# Mutating an antibody Fv against FliL

The target was the flagellar protein FliL from Gammaproteobacteria.

Target sequence: MTHMVLLISALMVASAQAEEGAAPSNDVVYVELKPSFVTNYQSRKMGYLKADVTLKVKGGQTAEAVDRHKPAIRHHLVMLFSSQSAEALSSMEGKEMLKETALSEVVAALQEEGEPADVEDILFTSFIVD

Starting Fv, numbered sequentially along each chain: VH: QVQLVQSGAEVKKPGASVKVSCKASGYTSGGYYFNWVRQATGQGLEWMGWMNLYNGNTGYAQKFQGRVTMTRNTSISTAYMELSSLRSEDTAVYYCARYYVIEEDDEITPEDVWGQGTTVTVSS VL: QSVLTQPPSVSAAPGQKVTISCSGSSSIDDDTDIYWYQQLPGTAPKLLIYSNNKRLSGIPDRFSGSKSGTSATLGITGLQTGDEADYYCGTFLEDGTIYLVFGGGTKLTVL

Predicted structure:
Amino acid sequence: MTHMVLLISALMVASAQAEEGAAPSNDVVYVELKPSFVTNYQSRKMGYLKADVTLKVKGGQTAEAVDRHKPAIRHHLVMLFSSQSAEALSSMEGKEMLKETALSEVVAALQEEGEPADVEDILFTSFIVD
Amino acid sequence: QVQLVQSGAEVKKPGASVKVSCKASGYTSGGYYFNWVRQATGQGLEWMGWMNLYNGNTGYAQKFQGRVTMTRNTSISTAYMELSSLRSEDTAVYYCARYYVIEEDDEITPEDVWGQGTTVTVSS
Amino acid sequence: QSVLTQPPSVSAAPGQKVTISCSGSSSIDDDTDIYWYQQLPGTAPKLLIYSNNKRLSGIPDRFSGSKSGTSATLGITGLQTGDEADYYCGTFLEDGTIYLVFGGGTKLTVL
Repeated sequence: MTHMVLLISALMVASAQAEEGAAPSNDVVYVELKPSFVTNYQSRKMGYLKADVTLKVKGGQTAEAVDRHKPAIRHHLVMLFSSQSAEALSSMEGKEMLKETALSEVVAALQEEGEPADVEDILFTSFIVD
Repeated sequence: QVQLVQSGAEVKKPGASVKVSCKASGYTSGGYYFNWVRQATGQGLEWMGWMNLYNGNTGYAQKFQGRVTMTRNTSISTAYMELSSLRSEDTAVYYCARYYVIEEDDEITPEDVWGQGTTVTVSS
Repeated sequence: QSVLTQPPSVSAAPGQKVTISCSGSSSIDDDTDIYWYQQLPGTAPKLLIYSNNKRLSGIPDRFSGSKSGTSATLGITGLQTGDEADYYCGTFLEDGTIYLVFGGGTKLTVL
């Protein structure tokens, strides 16, 4: 349901700002962090985690900052995901803490670069633990 | 494509320390546990400890607790193992190793990467 | 004092089959995953088999692994002189932290 509203909003923002630097706006922009994150995690068994991550950001300037620093953001998230224990990934509380930590890491990464960091939420649109 | 390149051979006297480096090249994604394993001539593999590249946390084998320190410098993708109070029994080849997974053609497969080894000789 | 026990050596002729055992009555159970490493002379070890019976990418299917009870087995068929190596079983255990344990190793000689 949220996806349908997102597509319409993103198209309007993108076309308004294509030729110049992003103007300030309050529009919500969804930025996909593709490709999927695939990594091992802490386990007595060789296991893997595969996640699709989307950032919900406020404003085109933050969306552009995410795109500029996508490699660094992905690096932080891969490191965070690979540090998780099997116990943390098996519980609802652990997964919620992971989302909270991931959001904080993204915001901190953008702030460290002196960028706008108006990231409202992080969405795990797919999350597989095997 | 991913390689672990270790520092060169070392000759040390008893009581000294040695610091071996292990640099990841080609592919530098973090979040992997770096393991250190040593092997004396004609002997089996001996696990020394692990270090988490993300947060710097370590777990050392009890035999080396108090003598081993594992660190990293994430900006140059390098892990370090330092062994202090060296004895002749510490003469060995020291390996770093990393396990990780990749996705190829929608299939998740594990990868296993070892450094080339660093010979440390402890003699008077 | 190895937690995992392997025979010190095995031998067989080219083209034959050999098996290498890995025993750990107090350390191998239904939840234990066994890993097999090959170390060719003068080189670093490399992983052959993970999770008891799964081959890493690029490992020939003449290498196989199995686990039953408190014991694991590496099987090698169609032996080649290039298979002469030391073979180690290993497992991850947990005692406050996760740690890796190796068996004592088995020297394979191809006669």

All structures and outcomes here came from computed predictions of the interface, not from measurements.

Step 1. Heavy-chain G31T in CDR-H1, together with light-chain F92D in CDR-L3, underperformed the starting design in silico, leaving that design as the reference. The glycine backbone had hydrogen-bonded to target S82, while the phenylalanine had packed against target R44 and bonded to it through its backbone. The variant could not be placed reliably on FliL, so its contacts were unknown, and neither mutation could be blamed alone.

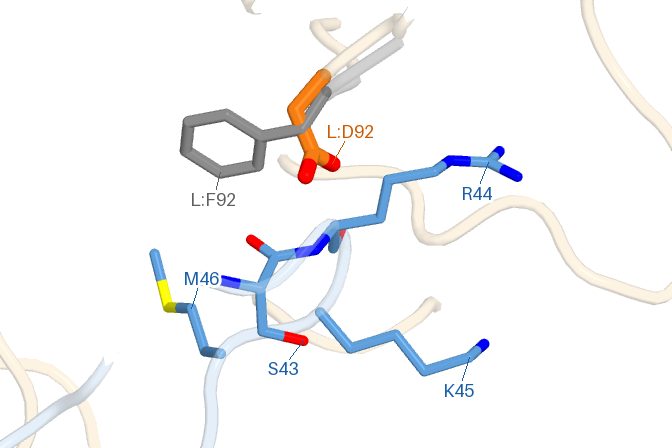
Light-chain F92D is overlaid on the earlier design's pose near target S43, R44, K45 and M46, with the old side chain gray, the new one orange and target residues blue. These views use one predicted model apiece and draw its polar contacts as dashes; the text goes by what most predictions agree on, which may be fewer bonds.

Step 2. Heavy-chain I108V in CDR-H3 and light-chain Y35F in CDR-L1 came out level with the reference and were not kept. The shorter valine still reached target strand residues V38 and Y48. Phenylalanine stayed against target M46 but lacked the hydroxyl that had bonded to its backbone. New backbone hydrogen bonds from heavy-chain G31 to target T39 and N40 may have offset that loss.

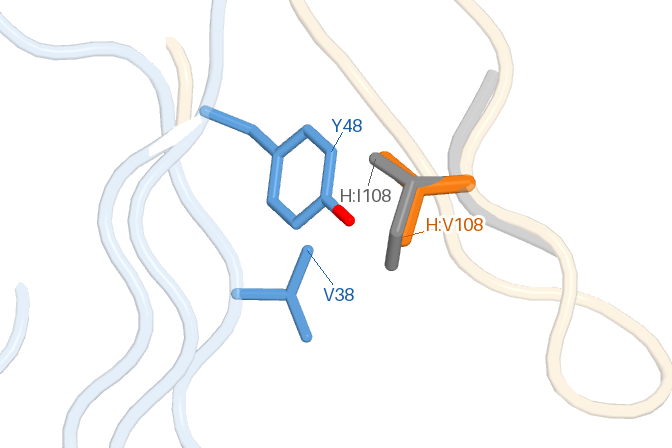
Heavy-chain I108V is shown with target V38 and Y48.

Step 3. Pairing light-chain T32I in CDR-L1 with light-chain F92W made no appreciable difference, and the reference stood. Threonine had only grazed target R44, and isoleucine did little more, brushing R44 and K45. Tryptophan preserved the packing on target R44 without the backbone hydrogen bond. Nearby, light-chain D31 moved its backbone bond from target K45 to R44 and added a salt bridge there, while heavy-chain V101 lost target V38.

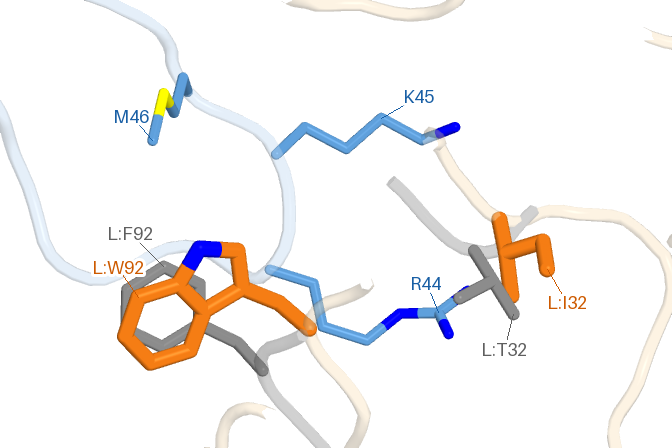
Light-chain F92W and T32I appear beside target R44, K45 and M46.

Step 4. Heavy-chain Y54F in CDR-H2 roughly matched the reference and was set aside. Tyrosine had rested on the helical target residues M79, L80 and S83 and hydrogen-bonded to E105, whereas phenylalanine retained only M79. Heavy-chain Y33 gained a bond to the target S82 backbone, and light-chain F92 lost its bond to target R44. The hydroxyl seemed dispensable in this background.

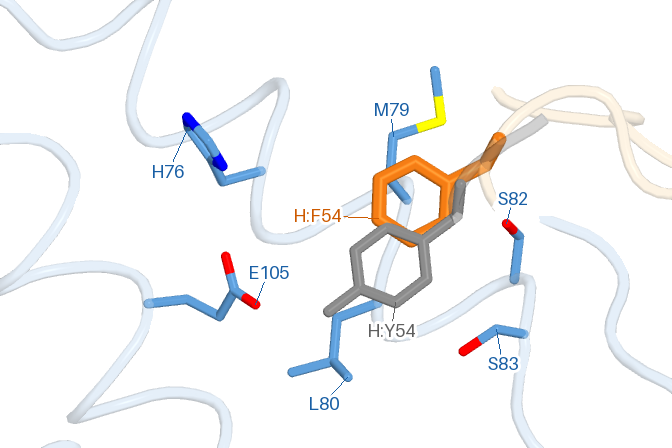
Heavy-chain Y54F is drawn with target H76, M79, L80, S82, S83 and E105.

Step 5. Light-chain T32R was also about neutral and was not carried forward. It replaced a glancing contact with a positive charge close to target R44, and light-chain D31 and D33 lost some of their contact with target K45. Any repulsion was apparently mild, or was balanced by heavy-chain G31 bonding to target T39 and heavy-chain Y33 meeting target Y41.

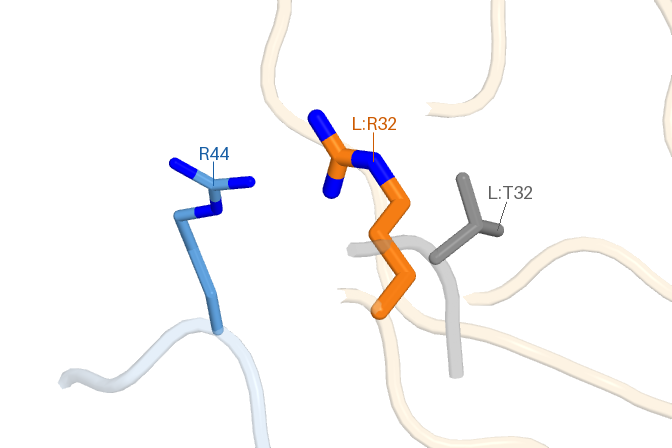
Light-chain T32R is shown next to target R44.

Step 6. With heavy-chain Y32F and Y33W, both in CDR-H1, the design outperformed the reference in silico and replaced it. The ring at position 32 left target N40 for M79 and S82, where the methionine plausibly suited a less polar side chain. At position 33, tryptophan gave up tyrosine's hydrogen bond to target Q42 but kept the packing, reached S83 and bonded to the S82 backbone. Its larger ring thus spanned a target loop and helix, although the gain belonged to the mutations as a pair.

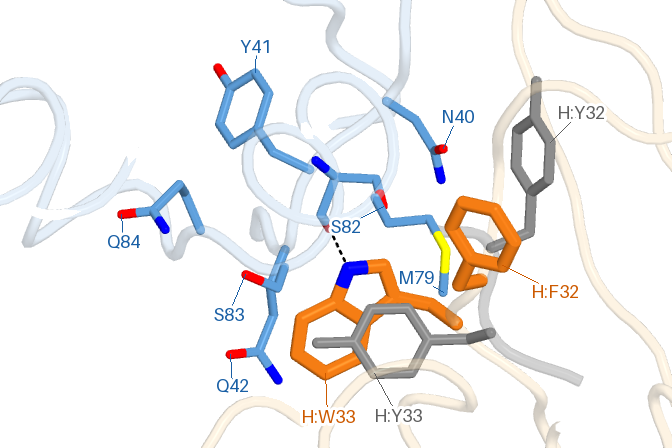
Heavy-chain Y33W and Y32F appear with target N40, Y41, Q42, M79, S82, S83 and Q84.

Step 7. Adding heavy-chain S29E in CDR-H1 and light-chain F92K gave a design that outperformed the reference, and both were retained. Serine had scarcely reached target V78. Glutamate packed against it, formed a salt bridge with target R74 and made a backbone hydrogen bond to target T39. Lysine kept phenylalanine's packing and backbone bond at target R44, presumably using its aliphatic stem in place of the ring. Heavy-chain F32 shifted from target S82 toward V78, and some contact with target N40 was lost. The glutamate offered the more visible explanation but was never tested alone.

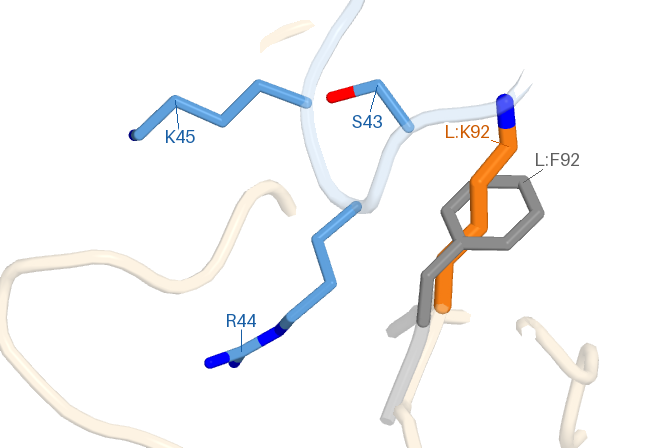
Light-chain F92K is shown with target S43, R44 and K45.

Step 8. Heavy-chain E29F with the heavy-chain reversion W33Y underperformed and was dropped. Phenylalanine lost the glutamate's contacts with target T39, R74 and V78 and merely skimmed H75. Tyrosine lay against target N40, Y41 and Q42, no longer reaching S82 or S83. Both mutations removed links to the helical surface, so either could have been costly.

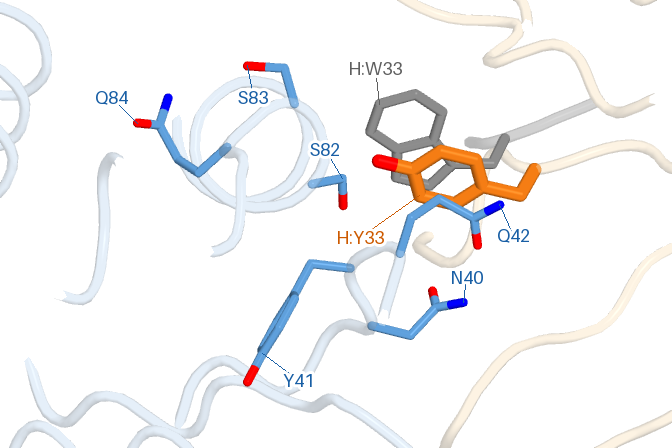
Heavy-chain W33Y is drawn among target N40, Y41, Q42, S82, S83 and Q84.

Step 9. On its own, light-chain K92E underperformed the reference, so lysine stayed. Glutamate still packed against target R44 but exchanged the backbone bond there for a bond to the target M46 backbone. An acid might have looked suitable for this basic loop, yet light-chain D33 lost its salt bridge to target K45, and light-chain T32 its hydrogen bond to target R44. Extra negative charge may have unsettled the already acidic light-chain loops.

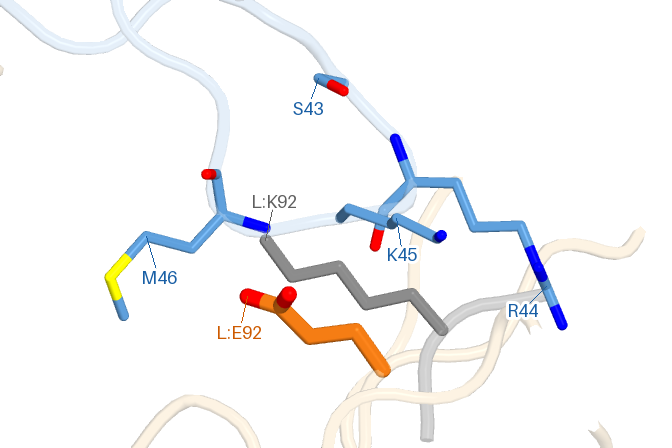
Light-chain K92E appears beside target S43, R44, K45 and M46.

Step 10. Heavy-chain G31L and W33S underperformed by a wide margin in silico and were discarded. The glycine backbone had bonded to target T39, whereas leucine found no lasting contact. Serine only brushed target Q42, giving up tryptophan's packing and its bond to the target S82 backbone. Losing the large ring, restricting a flexible backbone position, or both could have explained the drop.

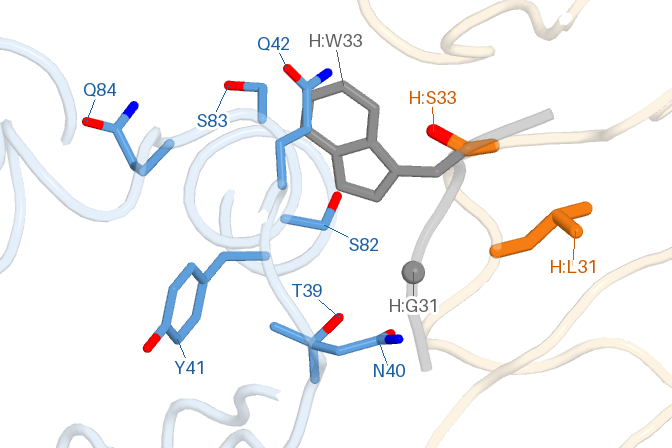
Heavy-chain W33S and G31L are shown with target T39, N40, Y41, Q42, S82, S83 and Q84.

Step 11. The combination of heavy-chain F32Y and heavy-chain E103Q, in CDR-H3, underperformed and left the reference unchanged. Tyrosine kept target V78 but lost M79. Glutamine packed against target V38 and K50, with a neutral hydrogen bond replacing the salt bridge to K50. The cost of reduced hydrophobic contact at position 32 could not be separated from that of the missing charge.

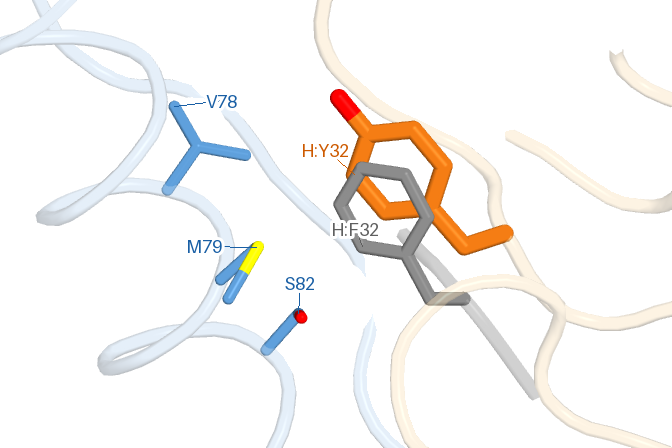
Heavy-chain F32Y is drawn against target V78, M79 and S82.

Step 12. Heavy-chain E111F in CDR-H3 and light-chain K92Y also underperformed, and neither was kept. Neither residue at heavy-chain 111 engaged FliL consistently. Tyrosine preserved lysine's contacts with target R44 and added M46. Elsewhere, heavy-chain Y99 took over packing on target N40 and M46 from heavy-chain V101 and P110, and light-chain T32 lost its bond to target R44. These exchanges did not clearly explain the result.

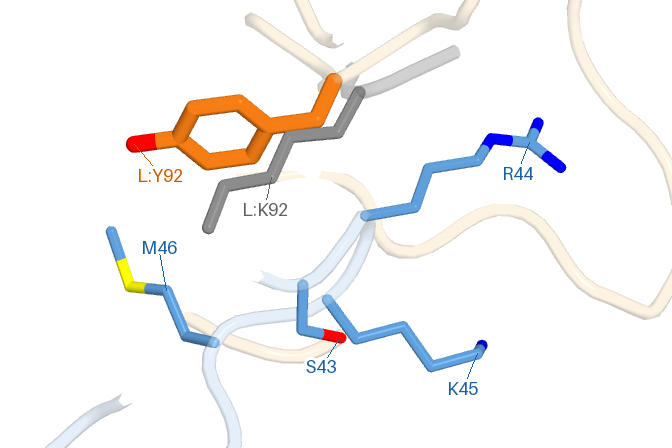
Light-chain K92Y appears with target S43, R44, K45 and M46.

Step 13. Light-chain S51R in CDR-L2 finished on a par with the reference and was not adopted. Where serine had hardly met target M46, arginine packed against it and formed a salt bridge with target D130. Heavy-chain F32 and I108 also gained contact with target S82 and K50, respectively. The cost of ordering and desolvating a long charged side chain may have cancelled these additions.

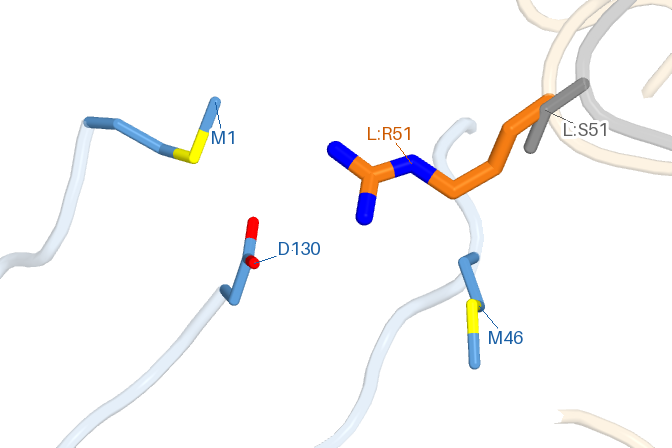
Light-chain S51R is shown with target M1, M46 and D130.

Step 14. Light-chain T32F outperformed the reference in silico and was carried forward. Threonine's hydrogen bond to target R44 gave way to faint contact with R44 and K45, and light-chain D31 lost its backbone bond to target K45, so local contacts did not explain the gain. Heavy-chain F32 and W33, however, both gained hydrogen bonds to target S82, with F32 also packing there. The Fv may have settled differently, though similar heavy-chain F32 contacts had brought no advantage in step 13.

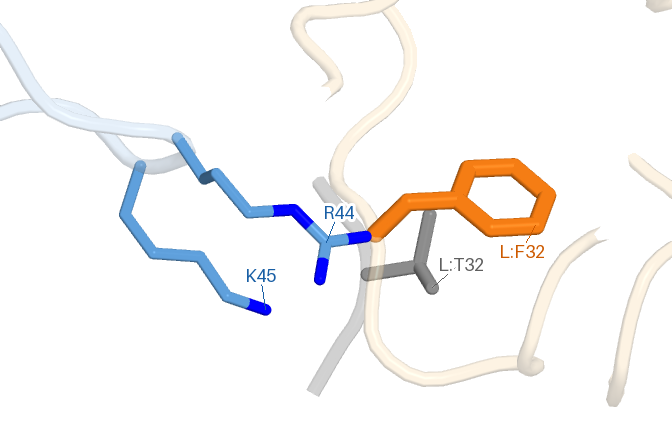
Light-chain T32F is drawn beside target R44 and K45.

The best design overall carried heavy-chain S29E, Y32F and Y33W with light-chain T32F and F92K. It far outperformed the starting Fv in silico, and its interface was predicted with moderate confidence.

Final sequence: VH: QVQLVQSGAEVKKPGASVKVSCKASGYTEGGFWFNWVRQATGQGLEWMGWMNLYNGNTGYAQKFQGRVTMTRNTSISTAYMELSSLRSEDTAVYYCARYYVIEEDDEITPEDVWGQGTTVTVSS VL: QSVLTQPPSVSAAPGQKVTISCSGSSSIDDDFDIYWYQQLPGTAPKLLIYSNNKRLSGIPDRFSGSKSGTSATLGITGLQTGDEADYYCGTKLEDGTIYLVFGGGTKLTVL

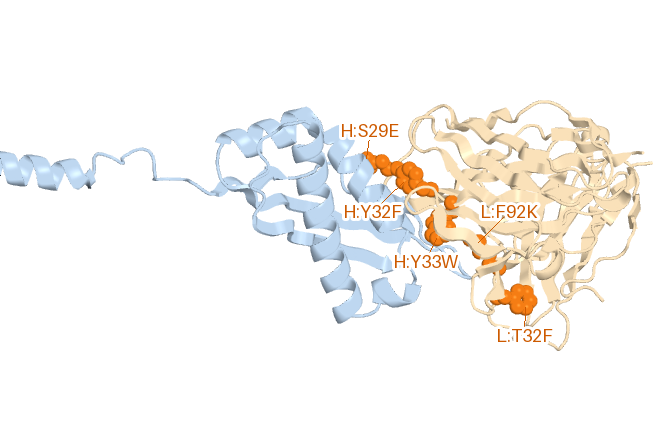
The final complex is shown with FliL pale blue, the Fv pale orange and the side chains that differ from the start as orange spheres.

The predictions favored a CDR-H1 that linked FliL's helical surface, from R74 to S83, with its T39 to Q42 segment. On the heavy chain, that meant glutamate at 29 facing target R74, glycine at 31, phenylalanine at 32 against target V78 and M79, and tryptophan at 33 between target Q42 and S83. All these preferences came from paired mutations. On the target strands, the favored design placed hydrophobic heavy-chain V101 and I108 against V38 and Y48, and acidic heavy-chain E103 opposite K50. Valine at heavy-chain 108 and phenylalanine at heavy-chain 54 were tolerated.

At the target's R44 and K45 loop, light-chain D29, D31 and D33 supplied the modelled salt bridges. Beside them, the predictions preferred phenylalanine to threonine at light-chain 32 and lysine to glutamate at light-chain 92, each shown by a single mutation. They argued against an acid at light-chain 92 and, less directly, against replacing heavy-chain G31, shrinking heavy-chain W33, restoring tyrosine at heavy-chain 32, or removing the charge of heavy-chain E29 or E103.